Scientist: The target is small ribosomal subunit protein uS4: MARNTQSIVKQSRREGYALHPKAHKALVKRTSPPGQQTSGRRSRPSQYALQLREKQKVKRLYGLLEKQFSKLMKEATASKDQSGTVLLEFLERRVDNVVYRAGLAPSRQGARQLVTHGHFTLNGRRIDIPSQRVSIGDNLLVRDKSKKSFYFKNIDQTSPPPSSIPSWIKPNRKSLSITITALPSRDDSEADIKDQLIVEYYSR

The starting design is a 71-residue minibinder: QFYESIEEFIEAYEKLFEKLFKLILSYYHHIHHDDDDDDDYYYYKSFVYDVEMTLDEMQDVLEELFAHLHD

Co-folded model of the target and the binder:
């Protein structure tokens, strides 16, 4: 009986679809300068297209369906804080994102697959819902049964340690555990996300 | 300009349809190769997710086309 560990390894080699988060700074430098597009008038459809593109980019980056993303934005808008910042906090606190950021999966899609397959416990309770959000003091742990899998036995090959991990997430690769020590800040999300465009898209 | 945009959207839509077809074929081959019954539930969940993501992306392409036409 074989586990589907090969799909996760193949996912780590996906180009373009993962938006190359490890190459984020280099990608930002290669984008065209803003303002190069026009010698004349800006139209409302052009601004709408920018808002739509940013929403699609972030939705694809975190691997959400439109129904999930719009619901999350609605919840963020109900907050008393700036809704764009709140949206990014909610996205970062997702268990699938936390598993990815901690370096236990090479992509958010891989992390989602690990979570939905029931490989994790949250505070001792088995979870399989990638959209569940973590709080301060939470502990994610790979189940003992799952630690024996080819994926987790070979974690340094299947998900090499990332170059940096946000300070609010404390992984331990020997015990295959993750401790949440704070809430994420805006700086823990990708710098090129224009969250105000997403807020404007849903305010239409 | 309009004409280039339409061709770009058609190409994007065709790629997504091809992806959907490949997902279906891959699932079909999985269920026909199988003495690995314990993984069927997880393979099915992954297949459903991938199909849903592909359909959602096809809807995004259509929404972008309509945004372009509002120019």
């Amino acid at each position: 009986m074989a586990r589907n560990t090969q799909s996760i390894v193949k996912q780590s080699r996906r180009e373009g679809y993962a938006l190359h988060p490890k190459a984020h700074k280099a990608l930002v430098k290669r984008t065209s300068p803003p303002g190069q597009q026009t010698s004349g008038r800006r139209s409302r459809p052009s601004q709408y297209a920018l808002q739509l593109r940013e929403k699609q980019k972030v939705k694809r980056l975190y691997g959400l369906l439109e129904k999930q993303f719009s619901k999350l934005m609605k919840e963020a808008t109900a907050s008393k804080d700036q809704s764009g910042t709140v949206l990014l906090e909610f996205l970062e606190r997702r268990v699938d994102n936390v598993v990815y950021r901690a370096g236990l999966a090479p992509s958010r899609q891989g992390a989602r697959q690990l979570v939905t397959h029931g490989h994790f416990t949250l505070n001792g309770r088995r979870i399989d819902i990638p959209s569940q959000r973590v709080s301060i003091g939470d502990n994610l742990l790979v189940r003992d049964k799952s630690k024996k899998s080819f994926y987790f036995k070979n974690i340094d090959q299947t998900s090499p340690p990332p170059s940096s991990i946000p300070s609010w997430i404390k992984p331990n690769r020997k015990s295959l555990s993750i401790t949440i020590t704070a809430l994420p800040s805006r700086d823990d999300s990708e710098a090129d996300i224009k969250d105000q465009l997403i807020v404007e898209y849903y305010s239409r | 300009q309009f004409y280039e945009s339409i061709e770009e959207f058609i190409e994007a839509y065709e790629k997504l349809f091809e992806k959907l077809f490949k997902l279906i074929l891959s699932y079909y081959h999985h269920i026909h190769h199988d003495d690995d019954d314990d993984d069927d539930y997880y393979y099915y969940k992954s297949f459903v997710y991938d199909v849903e993501m592909t359909l959602d992306e096809m809807q995004d392409v259509l929404e972008e086309l309509f945004a372009h036409l509002h120019d």

How does it sit?

Colleague: All structures and effects on binding described here are computed, not measured in a laboratory. The binder lays its second helix along the target. In the middle, its D56 and D60 form salt bridges with target K59 and R60, while its M53 rests against target G63 and L65. At the ends, binder Y42 meets target H117 and binder A67 meets target Y48.

Scientist: The first trial changes the binder's E to G at position 52 and D to E at position 56. Both original residues touch target L65, and D56 adds its salt bridges and a hydrogen bond to the backbone of target E66. What happens?

Colleague: The pair is predicted to impair binding greatly, leaving no reliable placement. Glycine may weaken the helix, or the longer acid may fit poorly.

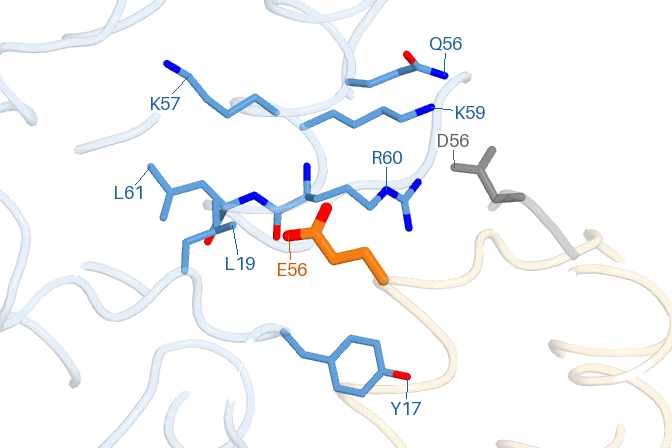
D to E at position 56 near target K59 and R60, with the old side chain gray, the new one orange and target residues blue. The close-ups each come from a single predicted structure, whose polar contacts are dashed; the text follows the consensus of the predictions, so the two can differ.

Scientist: What about E to L at position 64, where the glutamate pairs with target R53?

Colleague: That is computed to be favorable and is carried forward. Leucine brushes target L52, R53 and Q56, and the binder shifts, bringing its M53 against target L64 and its E57 against target R60. The benefit may come from this wider repacking.

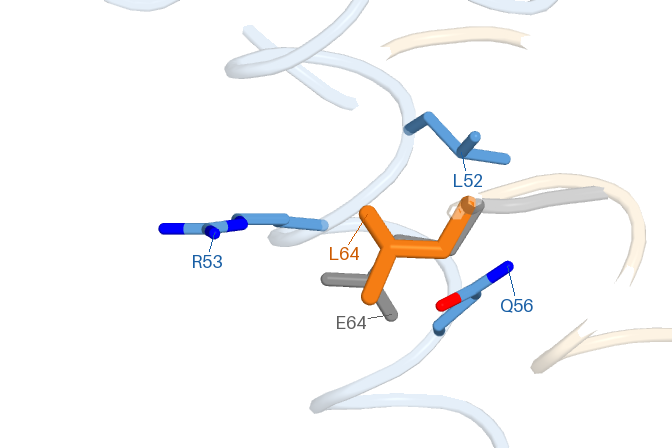
E to L at position 64, with target L52, R53 and Q56.

Scientist: Next come E to K at position 7, E to L at position 14 and M to F at position 53. E7 grazes target R30, E14 has no lasting contact, and M53 lies against target G63, L64 and L65.

Colleague: This variant is inferior by the score to the best design so far. Phenylalanine keeps those contacts and reaches target R60, but binder D56 and D60 lose their salt bridges to that arginine. The ring may crowd it, though the substitutions aren't separated.

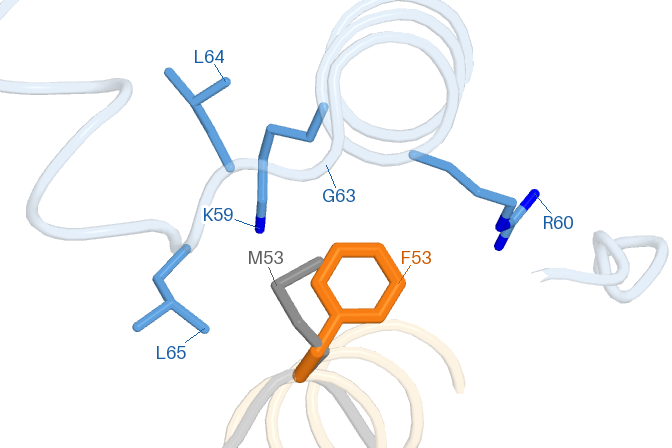
M to F at position 53, with target R60, G63, L64 and L65.

Scientist: And Q to H at position 1, a loop residue that skims target S39?

Colleague: Predicted binding is essentially unchanged, so Q1 stays. Histidine only grazes target R53, suggesting that this tip contributes little.

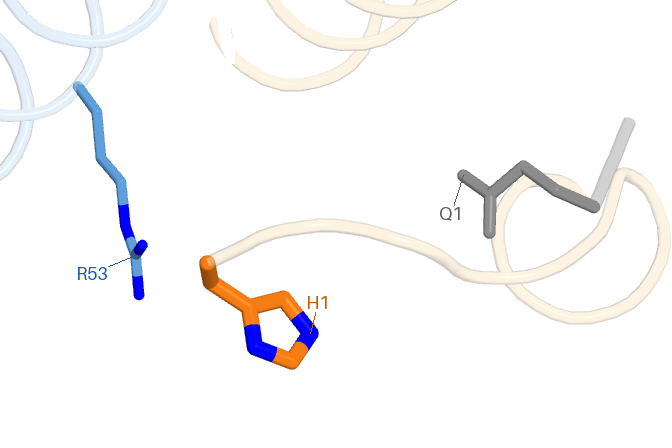
Q to H at position 1, with target R53.

Scientist: Take L to V at position 23 with D to E at position 60. L23 hardly reaches target Q11, while D60 engages target Q56, K59 and R60.

Colleague: Together they are computed to be strongly unfavorable, and no dependable pose emerges. The longer acid may misplace its charge, or valine may destabilize the first helix.

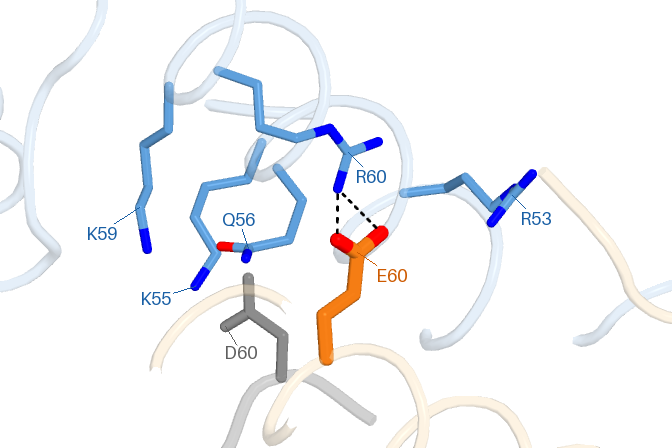
D to E at position 60, with target Q56, K59 and R60.

Scientist: How about Y to F at position 49 and E to K at position 57? Y49 hydrogen bonds to target R112 and the G63 backbone, and E57 leans on target R60.

Colleague: The pair is predicted to improve binding, and both are kept. F49 sits against target L65 and R112, K57 still touches target R60, and binder F2 now meets target R53. Losing the hydroxyl may let the ring settle onto nonpolar surface, but either substitution could be responsible.

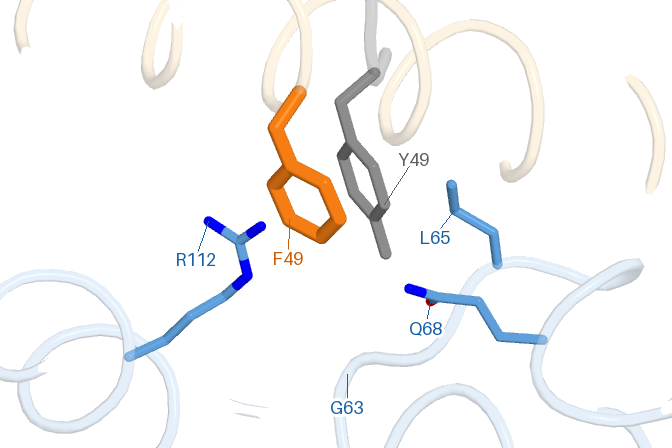
Y to F at position 49, with target G63, L65 and R112.

Scientist: Now F to I at position 2, S to D at position 46 and E to D at position 63. F2 touches target R53, S46 grazes target H117, and E63 rests on target L52.

Colleague: The result is superior by the score and becomes the best design so far. I2 and D63 keep those partners, while D46 hydrogen bonds to target Q113 and H117. These new bonds are a plausible cause, though not an isolated one.

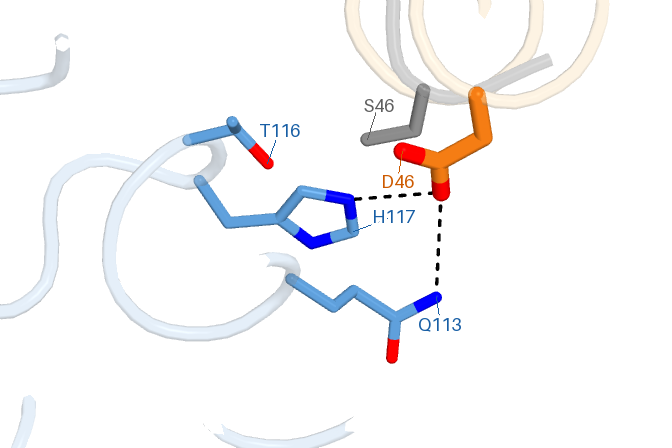
S to D at position 46, with target Q113, T116 and H117.

Scientist: What follows from E to R at position 7, D to G at position 60 and L to V at position 64? E7 has no stable partner, D60 bridges target K59 and R60, and binder L64 touches target L52 and Q56.

Colleague: They are predicted to impair binding severely. G60 has no salt bridges and only skims target Q56, while V64 retains just target L52. Stripping an acid from this basic patch probably contributes.

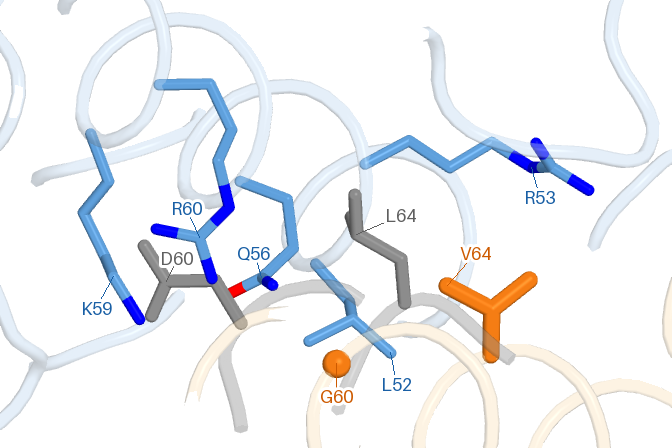
D to G at position 60 and L to V at position 64, with target L52, Q56, K59 and R60.

Scientist: From those same residues and contacts, what about E to W at position 7, D to E at position 60 and L to M at position 64?

Colleague: That set is computed to be unfavorable. W7 reaches target V28, and E60 and M64 preserve the main contacts, although binder I2 loses target R53. The contacts don't clearly explain the decline.

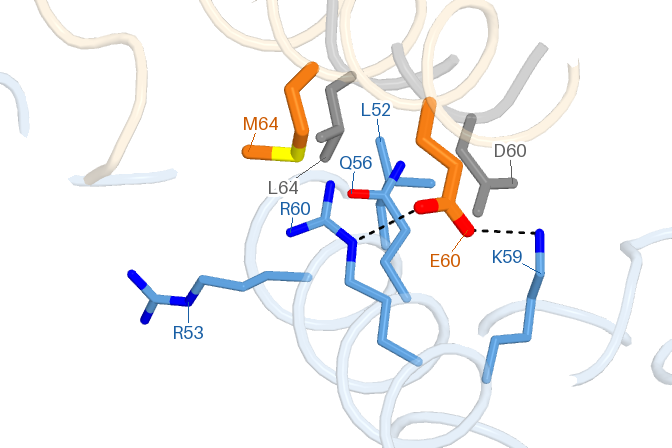
D to E at position 60 and L to M at position 64, with target L52, Q56, K59 and R60.

Scientist: Consider Y to F at position 42. The tyrosine lies against target H117 and hydrogen bonds to its backbone.

Colleague: The two are about level by the score, and Y42 stays. Phenylalanine still rests on target H117, so the hydrogen bond appears dispensable.

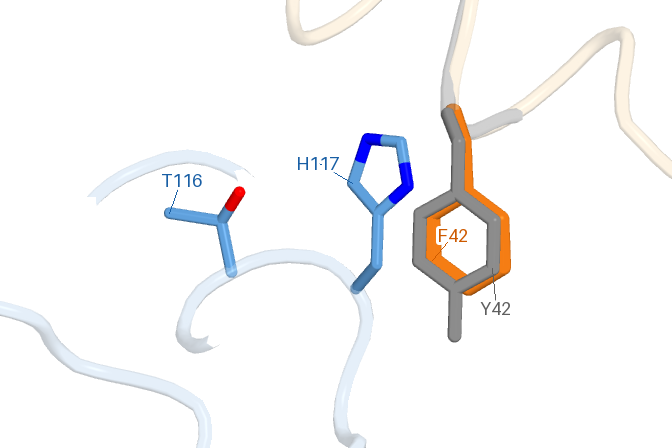
Y to F at position 42, with target T116 and H117.

Scientist: And S to T at position 5, in a loop, with no persistent target contact?

Colleague: It is computed to be neutral and isn't adopted. Threonine finds no regular partner either, which probably explains that.

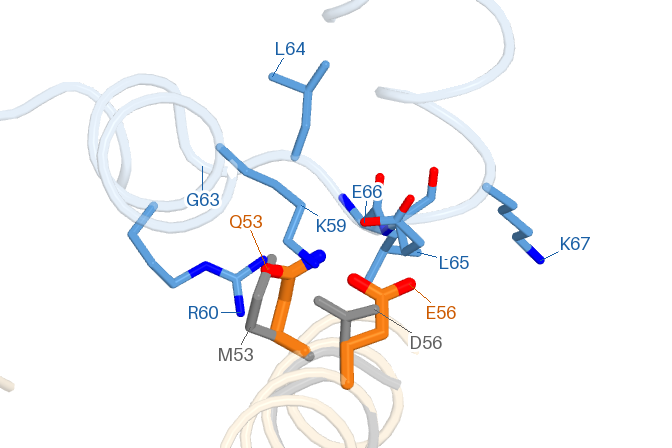
S to T at position 5, with target T38.

Scientist: Another trial combines M to Q at position 53, D to E at position 56 and D to S at position 60. The methionine covers target G63 through L65, and both aspartates pair with target K59 and R60.

Colleague: It is far inferior by the score, and the binder cannot be placed with confidence. Disturbing nonpolar packing and charge pairing together may undo the center of the interface.

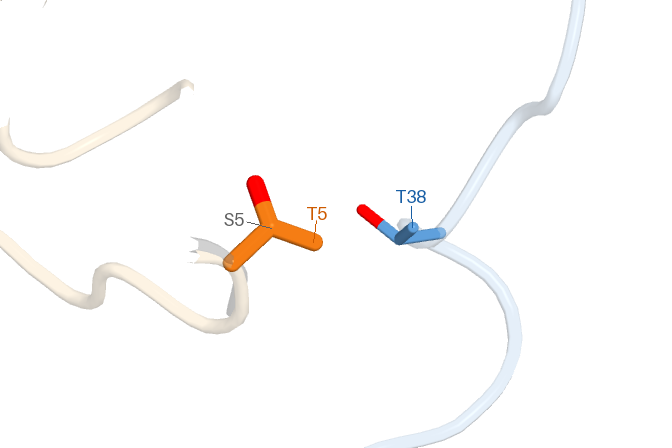
D to E at position 56 and M to Q at position 53, with target K59, R60 and L65.

Scientist: What does Y to Q at position 42 do, given the tyrosine's packing and hydrogen bond with target H117?

Colleague: This substitution is predicted to impair binding sharply. Glutamine still touches target H117, but the bond is gone, and the shifted binder loses its I2 contact with target R53. Since phenylalanine is tolerated without that bond, the aromatic ring seems to be what matters.

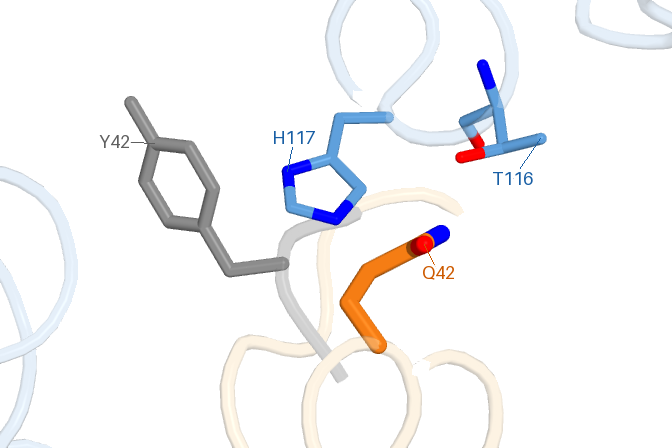
Y to Q at position 42, with target T116 and H117.

Scientist: Then K to R at position 45 and K to F at position 57? K45 forms a salt bridge with target D128, and K57 lies along target R60.

Colleague: The combination is computed to be unfavorable. R45 only brushes target T116 and D128, while F57 stays against target R60. The lost salt bridge may be the cost, though the ring could share the blame.

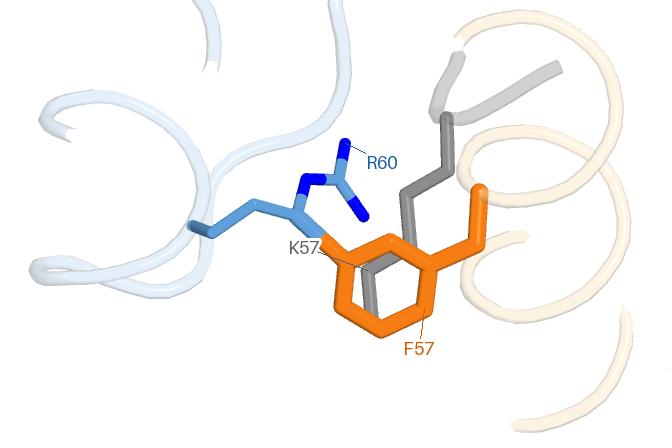
K to F at position 57, with target R60.

Scientist: Next are D to Q at position 56, D to Q at position 60 and L to H at position 64. The acids pair with target K59 and R60, and the leucine meets target L52 and Q56.

Colleague: By the score this is greatly inferior, with no trustworthy pose. Neutral amides cannot form salt bridges, a likely reason, although histidine may also contribute.

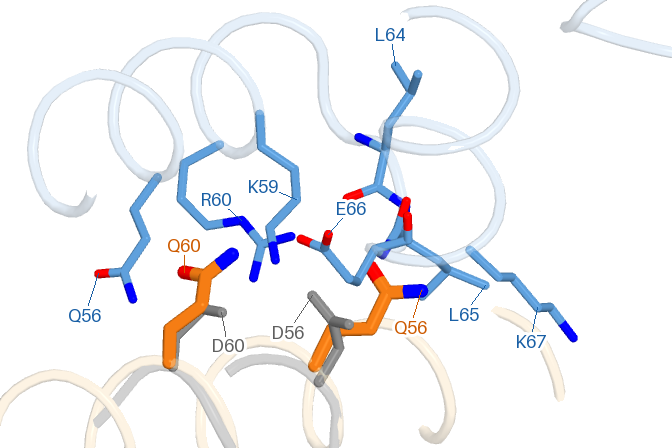
D to Q at positions 56 and 60, with target Q56, K59 and R60.

Scientist: What about K to D at position 57, where the lysine rests against target R60?

Colleague: It is predicted to impair binding. D57 gains a salt bridge to target R60, but binder D56 loses its own. The new acid seems to compete for an arginine that is already well paired.

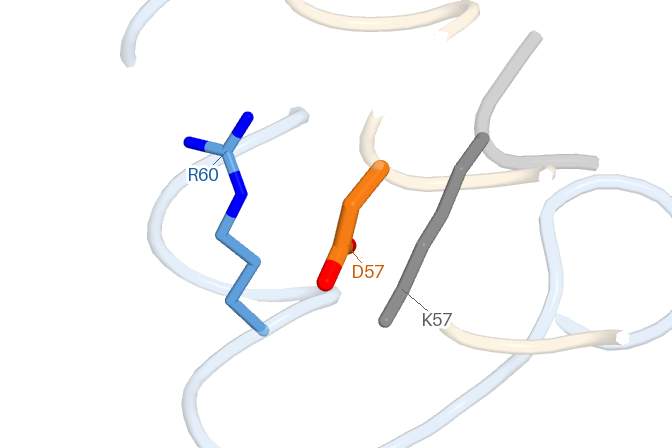
K to D at position 57, with target R60.

Scientist: And M to T at position 53, D to S at position 63 and D to T at position 71? M53 covers target G63 through L65, D63 touches target L52, and D71 hydrogen bonds to target S46.

Colleague: These are computed to be highly unfavorable, and the binder's placement becomes uncertain. Short, branched threonine may fail to replace methionine's packing, but the other substitutions could matter too.

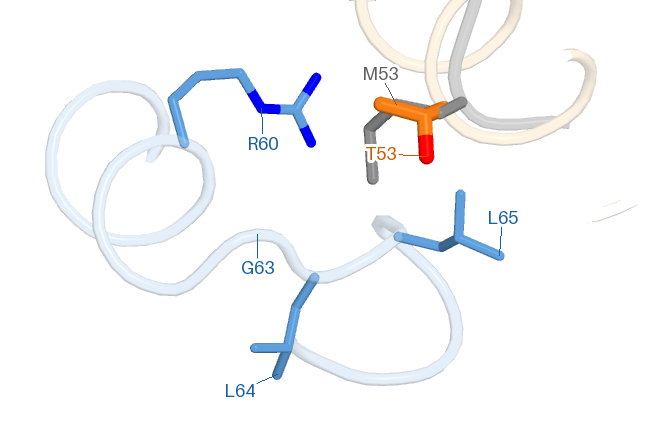
M to T at position 53, with target G63, L64 and L65.

Scientist: Which design is best overall?

Colleague: The one carrying I2, D46, F49, K57, D63 and L64. It is far superior to the start by the score, with a confidently predicted interface. Its sequence is: QIYESIEEFIEAYEKLFEKLFKLILSYYHHIHHDDDDDDDYYYYKDFVFDVEMTLDKMQDVLDLLFAHLHD

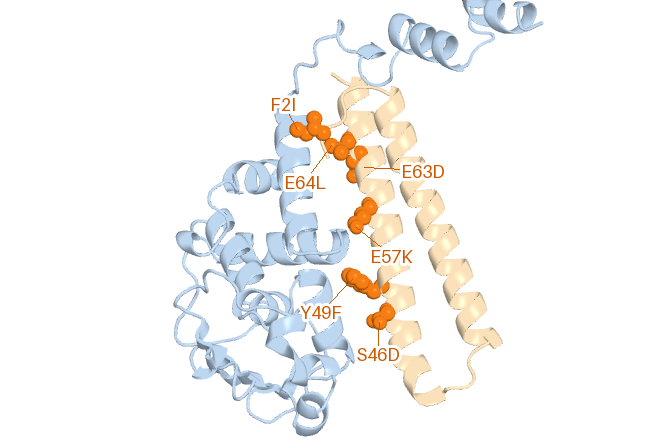
The final complex, with the target pale blue, the binder pale orange and side chains that differ from the start as orange spheres.

Scientist: So what does this target want from a binder?

Colleague: The predictions favor a helix presenting aspartates at positions 56 and 60 to target K59 and R60. Nonpolar side chains flank them: methionine at 53 against the target's G63 to L65 loop, phenylalanine at 49 against target L65 and R112, and leucine at 64 beside target L52. Toward one end, they favor an aromatic ring at 42 on target H117, aspartate at 46 for target Q113 and H117, and lysine at 45 for target D128.

They disfavor a glutamine in place of the ring at 42 and a competing aspartate at 57. Variants that lengthen or neutralize the central aspartates, or replace binder M53, also fare worse in the predictions. Only the preferences at 42, 57 and 64 rest on single substitutions; the others are inferred from combined changes.